# Side-chain replacements in a nanobody designed against a DUF503 domain-containing protein

The target was a DUF503 domain-containing protein from Eubacteriales.

Target sequence: MTTLSARLTFYIPYSVSLKDKRQVCRSLVEKTRNRFNVSIAEVDTQDAHKTLTLGIAVVSGDTAHAQRSLNQIIRFMEEHAEAELIDIEEGA

Starting nanobody, numbered sequentially along the chain: DVQLVESGGGVVQPGGSLRLSCVASGYTVSNLFMGWYRQAPGKEREKVAHIAKPDNIFYADSAKGRFTISRDESKNTVYLQMNSLRPEDTAAYYCRANRKTLIFGYWGQGTLVTVSS

Computed backbone of the complex, before any changes:
């Protein structure tokens, strides 16, 4: 059994408020949860209106499957975010 | 395969400056998420600076105002200009690159920075 996590940093150039960011965050989280069985939450930069930092995690029977699942989720999130993905860091 | 080679480390007095270089091969730096990390003896590796497309730049609080990350596409190189160096900046400095949408990145071998009087 393997748990794999990632920290994703998105940039929202047109955001001028935390309200704008929360709309982007809510939309992306909802789309992602609807498509995948994934644990997802905002984990940093809560006070930055142009930066959205999300943590994601999956559990799988083996590491290779967990890695493929997480890469697929990251690709989906990059494609469907109203934001630019600017960093990916593996979790602890 | 992305390969990263760091250089520019050395020994410097407090208040001094160093410029670290990270030369990438196998992939164009403008298409990578790139950053600098450091690890002091007995401490966890920490992110220092990050640069992404277009010119999205992030600094750790410990680096703001003193360090500058930049990219030179003609040399396929990312730099970390470090000014006003302090003894607590002593660490091994690592370049990291990620290709878009892949969780695991590529790491250089590291370059040592020592700030001592």
């Amino acid at each position: 059994m393997t748990t794999l996590s990632a920290r994703l940093t998105f940039y929202i150039p047109y955001s001028v408020s935390l309200k704008d960011k929360r709309q982007v965050c809510r939309s992306l989280v909802e789309k992602t949860r609807n498509r995948f069985n994934v644990s997802i939450a905002e984990v940093d930069t809560q006070d930055a209106h142009k930066t959205l930092t999300l943590g994601i995690a999956v559990v799988s029977g083996d590491t290779a499957h967990a890695q493929r699942s997480l890469n697929q989720i990251i690709r989906f999130m990059e494609e469907h975010a109203e934001a630019e993905l600017i960093d990916i860091e593996e979790g602890a | 395969d992305v390969q990263l080679v760091e250089s520019g480390g050395g020994v410097v007095q407090p208040g001094g400056s160093l410029r670290l270089s990270c030369v990438a091969s196998g992939y164009t730096v403008s298409n990578l998420f790139m950053g600098w990390y450091r690890q002091a003896p007995g401490k966890e590796r920490e992110k220092v600076a990050h640069i992404a497309k277009p010119d999205n730049i992030f600094y750790a609080d410990s680096a703001k105002g003193r360090f500058t990350i930049s990219r030179d596409e003609s040399k396929n190189t990312v730099y970390l200009q470090m000014n006003s160096l302090r003894p607590e900046d002593t660490a091994a400095y690592y370049c990291r690159a990620n290709r878009k949408t892949l969780i695991f990145g590529y790491w250089g071998q590291g370059t040592l920075v020592t700030v001592s009087s």

All structures and binding effects described here were predicted by computer, and none was measured in a laboratory.

## 1. F33N

The starting nanobody served as the first reference. This candidate put asparagine in place of its F33, a CDR1 residue that lay against the target strand at L85, I86, D87 and I88. The replacement was predicted to be damaging. No reliable binding arrangement emerged, but a small polar amide probably could not cover the surface that the nonpolar ring had shielded.

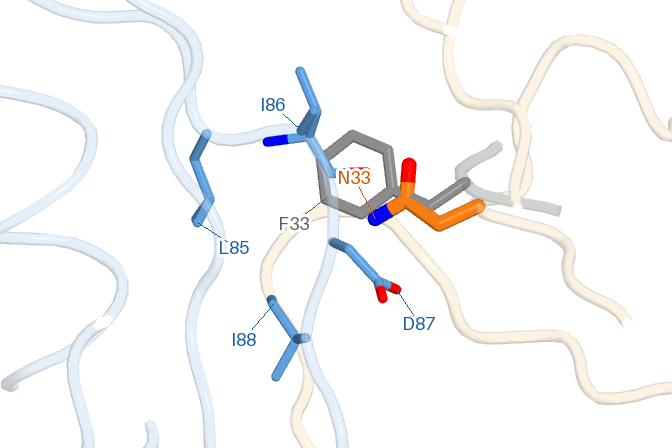
F33N is shown with the old side chain in gray, the new one in orange, and target residues L85, I86, D87 and I88 in blue. Each close-up shows one of several predicted models, with close polar atoms joined by dashes; only those that persist from model to model count as bonds in the text.

## 2. F33Y

Tyrosine at the same position kept the ring that met target residues L85 to I88 and added a hydroxyl. This too was predicted to be damaging, and the complex could not be modelled with confidence. The hydroxyl may have been costly to accommodate, since a polar group gives up water when it enters an interface.

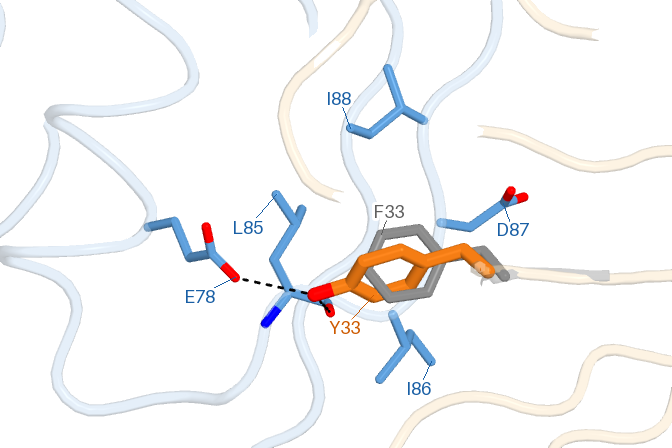
F33Y is shown beside target E78 and L85 to I88.

## 3. L102Y

In CDR3, the nanobody's L102 only grazed target N71 and I88. Its replacement with tyrosine was predicted to be tolerated, with no clear change, so the reference kept leucine. Tyrosine brushed the same residues just as lightly, while nanobody N98 gained contact with target I88. This side chain seemed to contribute little to the interface.

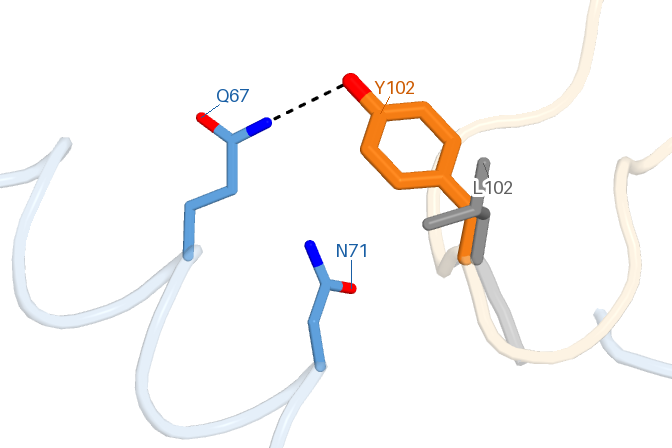
L102Y appears with target Q67 and N71.

## 4. N56R and K100R

This candidate introduced arginine at N56 in CDR2, which rested on target Y11 and I86, and at K100 in CDR3, which lay against target E78 and formed a salt bridge with it. Together the replacements were predicted to be advantageous, and both entered the reference.

R56 kept the contact with target Y11 and traded I86 for packing and a salt bridge with E84. R100 only skimmed target E78, L85 and I88. Elsewhere in the nanobody, F58 reached target Y11, R96 paired with target E90, and N98 hydrogen-bonded to the target backbone at I88, although T101 and I103 lost contacts. The new charge pair at position 56 was a plausible benefit, but this candidate could not separate the two replacements.

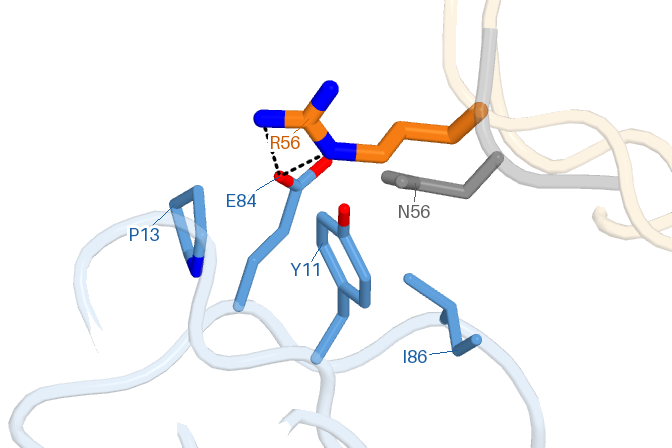
N56R is drawn among target Y11, P13, E84 and I86.

## 5. F33Y

Tyrosine was tried again in the new reference, where F33 still covered target L85 to I88. Once more the replacement was predicted to be damaging. Y33 hydrogen-bonded to the target backbone at L85 and stayed against I86, D87 and I88. That bond apparently did not repay the cost of fitting and dehydrating the hydroxyl, so an added hydrogen bond need not mean a better interface.

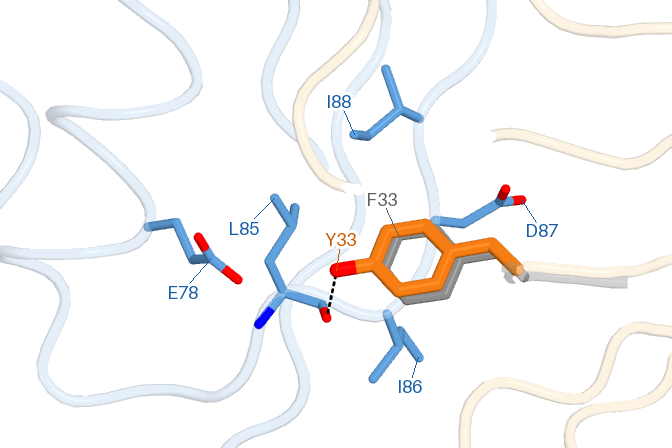
F33Y is seen with target E78, L85, I86, D87 and I88.

## 6. G105R

Arginine replaced G105 of CDR3, whose backbone hydrogen-bonded to target E90. The effect was predicted to be severely damaging, and no dependable model of the complex was obtained. Although a positive charge might have complemented the glutamate, the loop possibly needed the small size or backbone freedom of glycine.

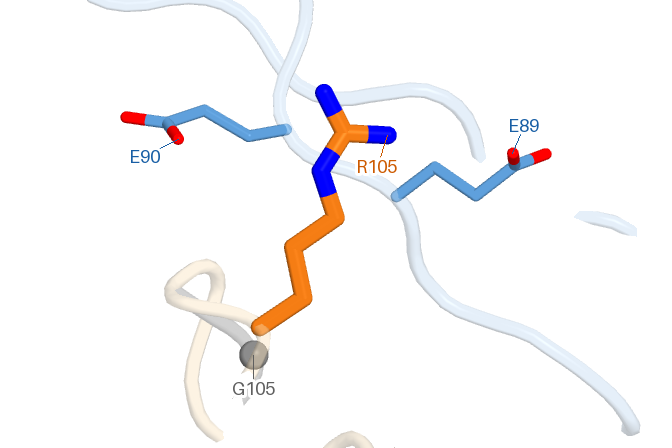
G105R is shown near target E89 and E90.

## 7. A52V

The methyl group of A52 in CDR2 sat against target I86. Enlarging this residue to valine was predicted to be damaging. Valine still met target I86, but nanobody H50 lost its hydrogen bond to that residue's backbone and its contact with target D87. Nanobody N98 also lost its bond to target I88, although I103 regained contacts. The branched side chain may have nudged its neighbors off the target strand.

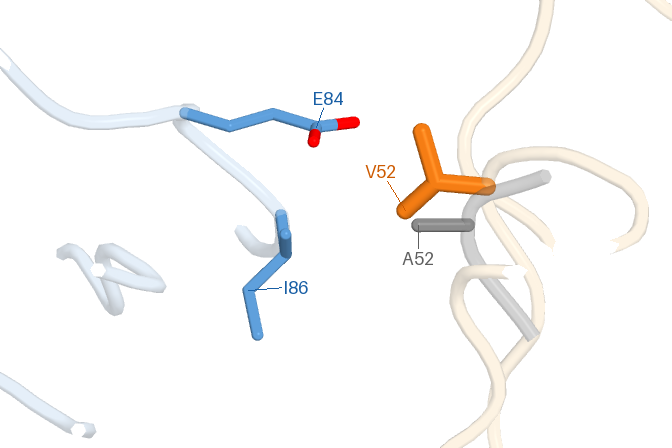
A52V appears beside target E84 and I86.

## 8. A52K

Lysine was next to replace the alanine resting on target I86. This candidate was predicted to be strongly damaging, with no trustworthy placement on the target. A long, charged side chain probably fitted this close nonpolar contact even less well than valine had.

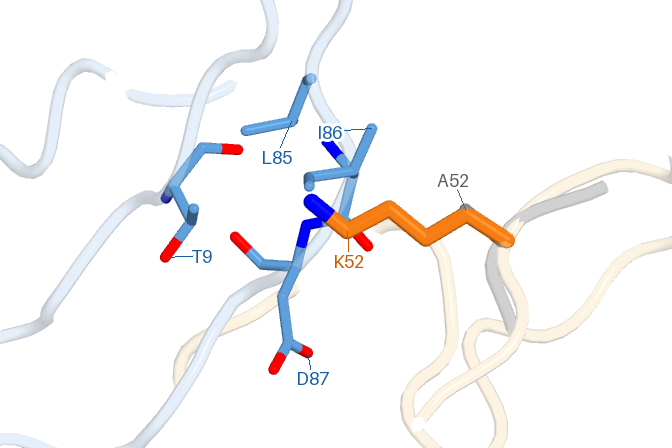
A52K is overlaid on the reference's pose, with target T9, L85, I86 and D87.

## 9. T101G

T101 in CDR3, by now in only faint contact with target N71 and I88, was reduced to glycine. The replacement was predicted to be advantageous and was carried forward.

The backbone of G101 hydrogen-bonded to target R75. Nanobody I103 left target I88 and recovered its backbone bond to N71 and its contact with E90. Nanobody N98 exchanged its hydrogen bond to target I88 for packing, and R96 lost its salt bridge to target E90. Glycine likely let the loop settle where its backbone could engage the target helix.

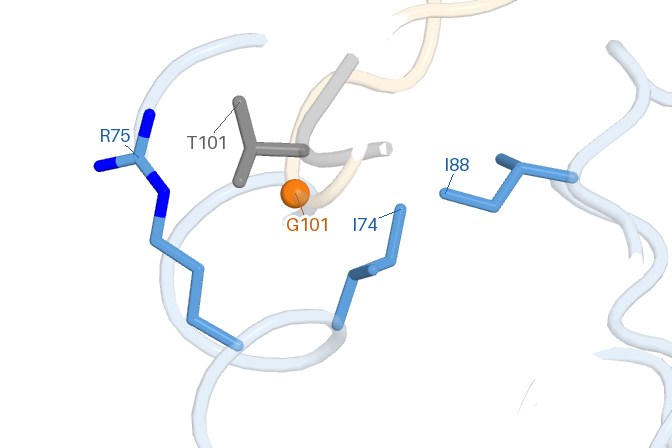
T101G is drawn with target I74, R75 and I88.

## 10. F33M

Methionine took the place of F33, whose ring lay along target L85 to I88. Predicted to be advantageous, this candidate became the reference.

M33 kept the contacts with target I86, D87 and I88 but not L85, whose backbone now accepted a hydrogen bond from nanobody R100. Nanobody R56 lost some packing against target E84. A flexible, unbranched side chain may have preserved the nonpolar cover while leaving room for R100 to reach the strand.

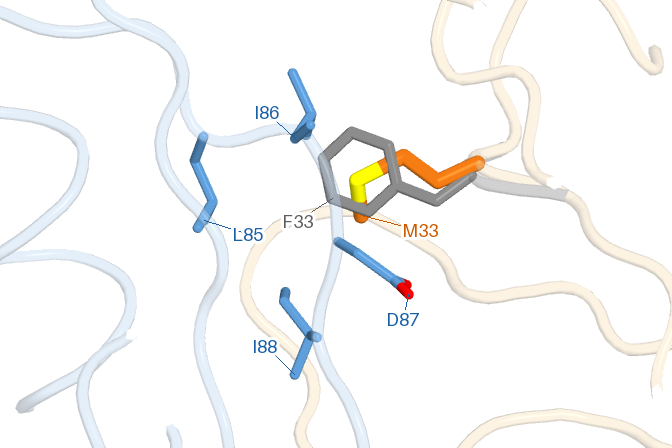
F33M is shown along target L85 to I88.

## 11. I103S

This candidate put serine at I103 in CDR3, which nestled against target A6, L70 and E90 and bonded through its backbone to N71. The change was predicted to be damaging. Serine kept that bond and the contact with target L70, and added a hydrogen bond to N71, but no longer reached A6 or E90. Nanobody F104 also lost target L4. Nonpolar bulk seemed more valuable here than another polar bond.

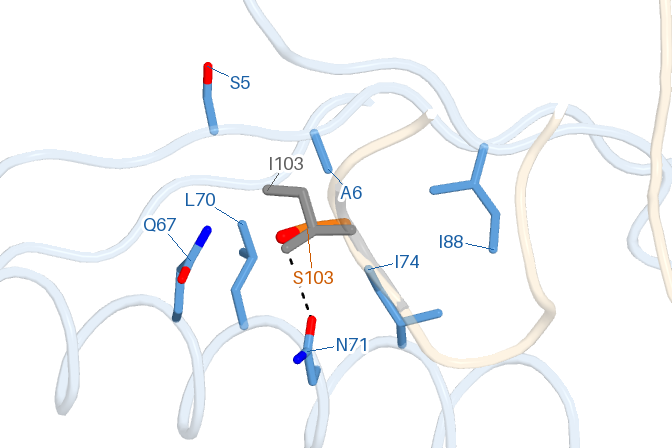
I103S is surrounded by target S5, A6, Q67, L70, N71, I74 and I88.

## 12. R100G and L102N

Glycine replaced R100, which held a salt bridge to target E78 and a hydrogen bond to the backbone of target L85. Asparagine replaced L102, which lightly brushed target N71, I74, R75 and I88. The pair was predicted to be highly damaging.

Both arginine interactions vanished, and N102 remained peripheral. Nanobody K53 also lost its salt bridge to target E84, and F104 its contact with target L4. Removing the arginine was the likelier cause, although neither replacement was tested alone.

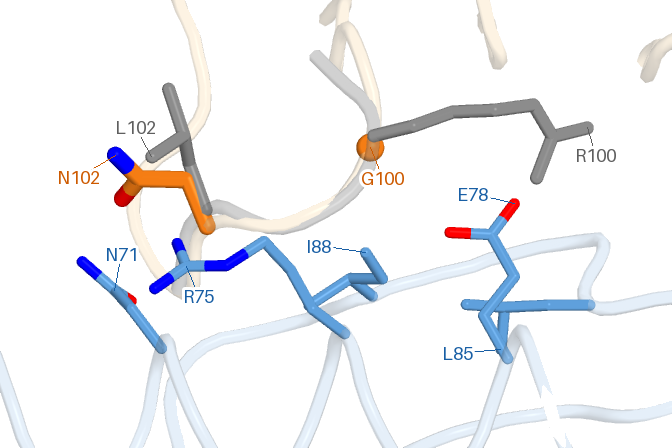
R100G and L102N appear with target N71, R75, E78, L85 and I88.

## 13. A52P

Proline was placed at A52, still in contact with target I86. It was predicted to be tolerated, performing about as well as alanine, which stayed in the reference. P52 kept the contact, and nanobody L102 gained one with target N71, while K47 lost its salt bridge to target E89 and H50 its packing against target D87. Proline's compact ring perhaps fitted where valine and lysine projected too far.

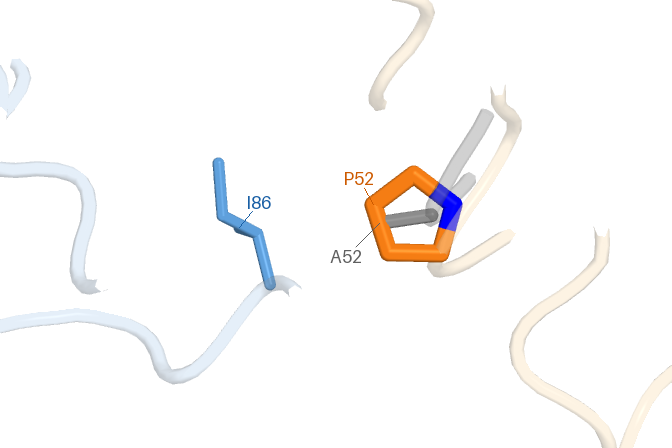
A52P is drawn next to target I86.

## 14. R100K

R100, which linked target E78 and the backbone of L85, was returned to lysine. The reversal was predicted to be damaging. Lysine lay against target E78 and kept the salt bridge, but made no bond to L85. Charge alone therefore seemed insufficient, probably because arginine's broad guanidinium group could engage helix and strand at once.

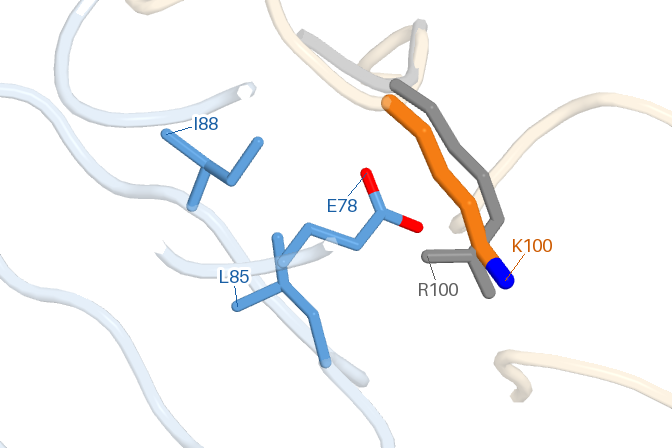
R100K is shown with target E78, L85 and I88.

## 15. N98I

N98 in CDR3 leaned on target I88, and this candidate made it isoleucine. The prediction was of a severely damaging change. I98 still touched target I88, but nanobody Y37 and G101 lost their hydrogen bonds to target E89 and R75, respectively, and F104 lost target L4. These scattered losses suggested that asparagine helped hold CDR3 in a shape that a branched, nonpolar residue could not support.

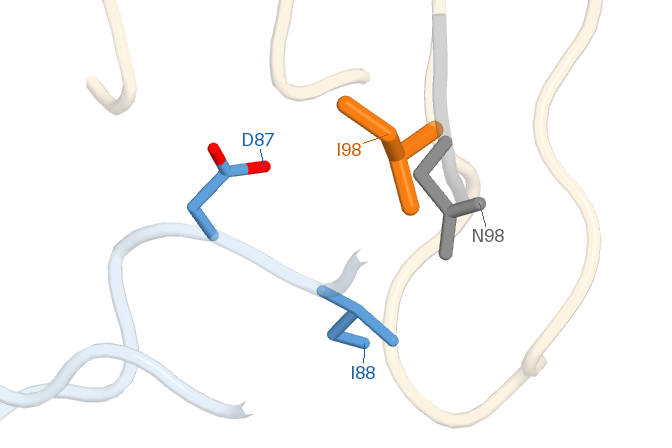
N98I appears beside target D87 and I88.

## 16. M33I

Isoleucine replaced M33, which lay across target I86, D87 and I88. This was predicted to be very damaging. I33 touched the same residues, and nanobody F58 lost target Y11, while R56 gained target I86 and I103 gained target I74. These shifts did not explain so large an effect. Branching next to the backbone, absent in methionine and phenylalanine, may have been difficult to fit.

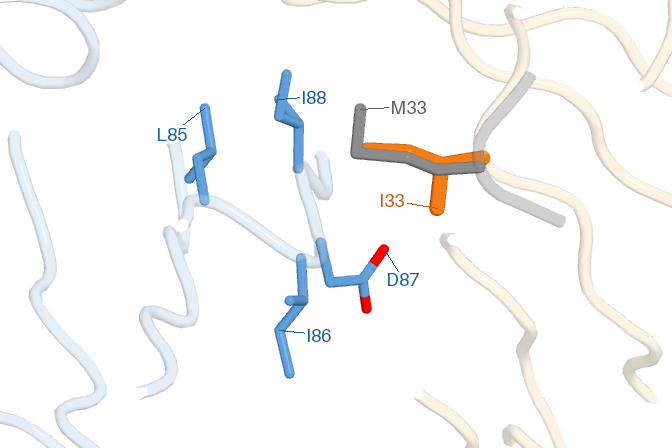
M33I is seen against target L85 to I88.

## 17. R96K

R96 in CDR3 formed a salt bridge with target D87, hydrogen-bonded to the backbone of I88 and touched E89. Its replacement with lysine was predicted to be advantageous, and the reference was updated.

K96 kept the bond to target I88 and paired with E90, giving up D87 and E89. The slimmer side chain may have suited this acidic stretch better, especially as nanobody K47 already provided a partner for target D87. The contacts alone did not settle the reason.

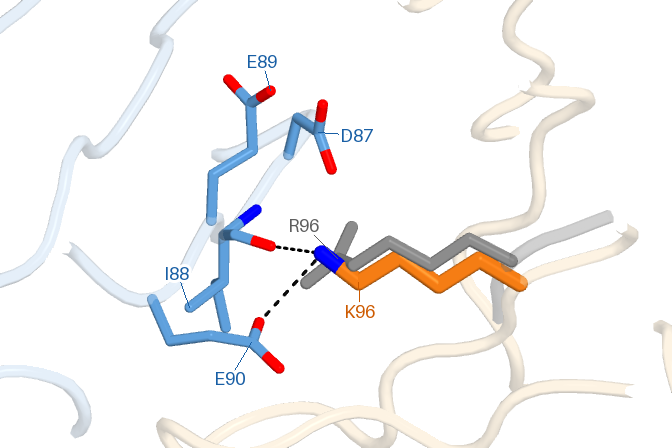
R96K is drawn along target D87, I88, E89 and E90.

## 18. L102I and G105A

Isoleucine replaced L102, which skimmed target N71, I74, R75 and I88, and alanine replaced G105, now in only marginal contact with target E90. The combination was predicted to be damaging and was not kept.

Both new residues made only light contact. Nanobody K96 switched its salt bridge from target E90 to D87, F104 lost target L4, and H50 gained packing against target I86. The earlier results for L102Y and G105R pointed toward the loss of glycine as the cause, without isolating it.

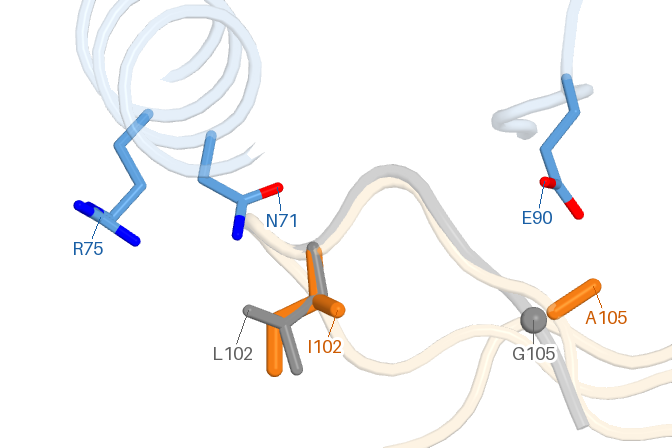
L102I and G105A are shown with target N71, R75 and E90.

## The final design and what the predictions favor

The best design was candidate 17, carrying F33M, N56R, R96K, K100R and T101G. It was predicted to be far better than the starting nanobody, and its interface was modelled with confidence.

Final sequence: DVQLVESGGGVVQPGGSLRLSCVASGYTVSNLMMGWYRQAPGKEREKVAHIAKPDRIFYADSAKGRFTISRDESKNTVYLQMNSLRPEDTAAYYCKANRRGLIFGYWGQGTLVTVSS

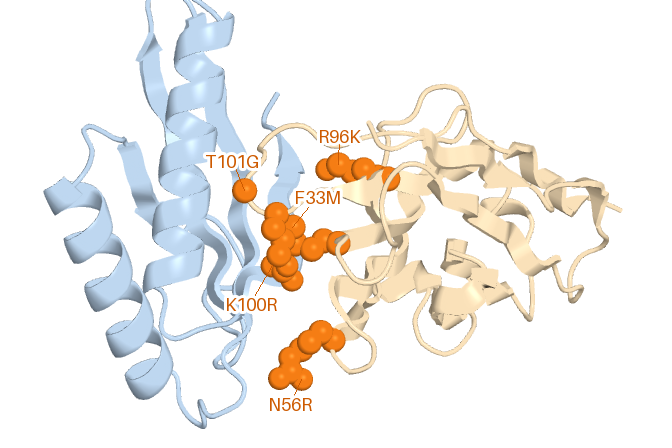
The whole final complex is shown with the target in pale blue, the nanobody in pale orange, and the side chains that differ from the start as orange spheres.

The predictions favored a binder that followed the target strand from E84 to E90, covering its isoleucines, bonding to its backbone and matching its acidic side chains. Nonpolar cover came from methionine at nanobody position 33, a compact alanine or proline at 52, and F58. Nanobody H50, K96, N98 and R100 bonded to the strand's backbone, Y37 bonded to target E89, and K47, K53, R56 and K96 supplied positive charge. The preferred cation depended on the site, with lysine favored at 96 and arginine at 100.

Toward the target helix, the models favored nanobody R100 paired with target E78, a flexible glycine at 101, and a bulky nonpolar residue at 103 alongside F104. They disfavored polar or beta-branched residues at 33, valine or lysine at 52, isoleucine at 98, serine at 103, and arginine at 105, where keeping glycine appeared safest.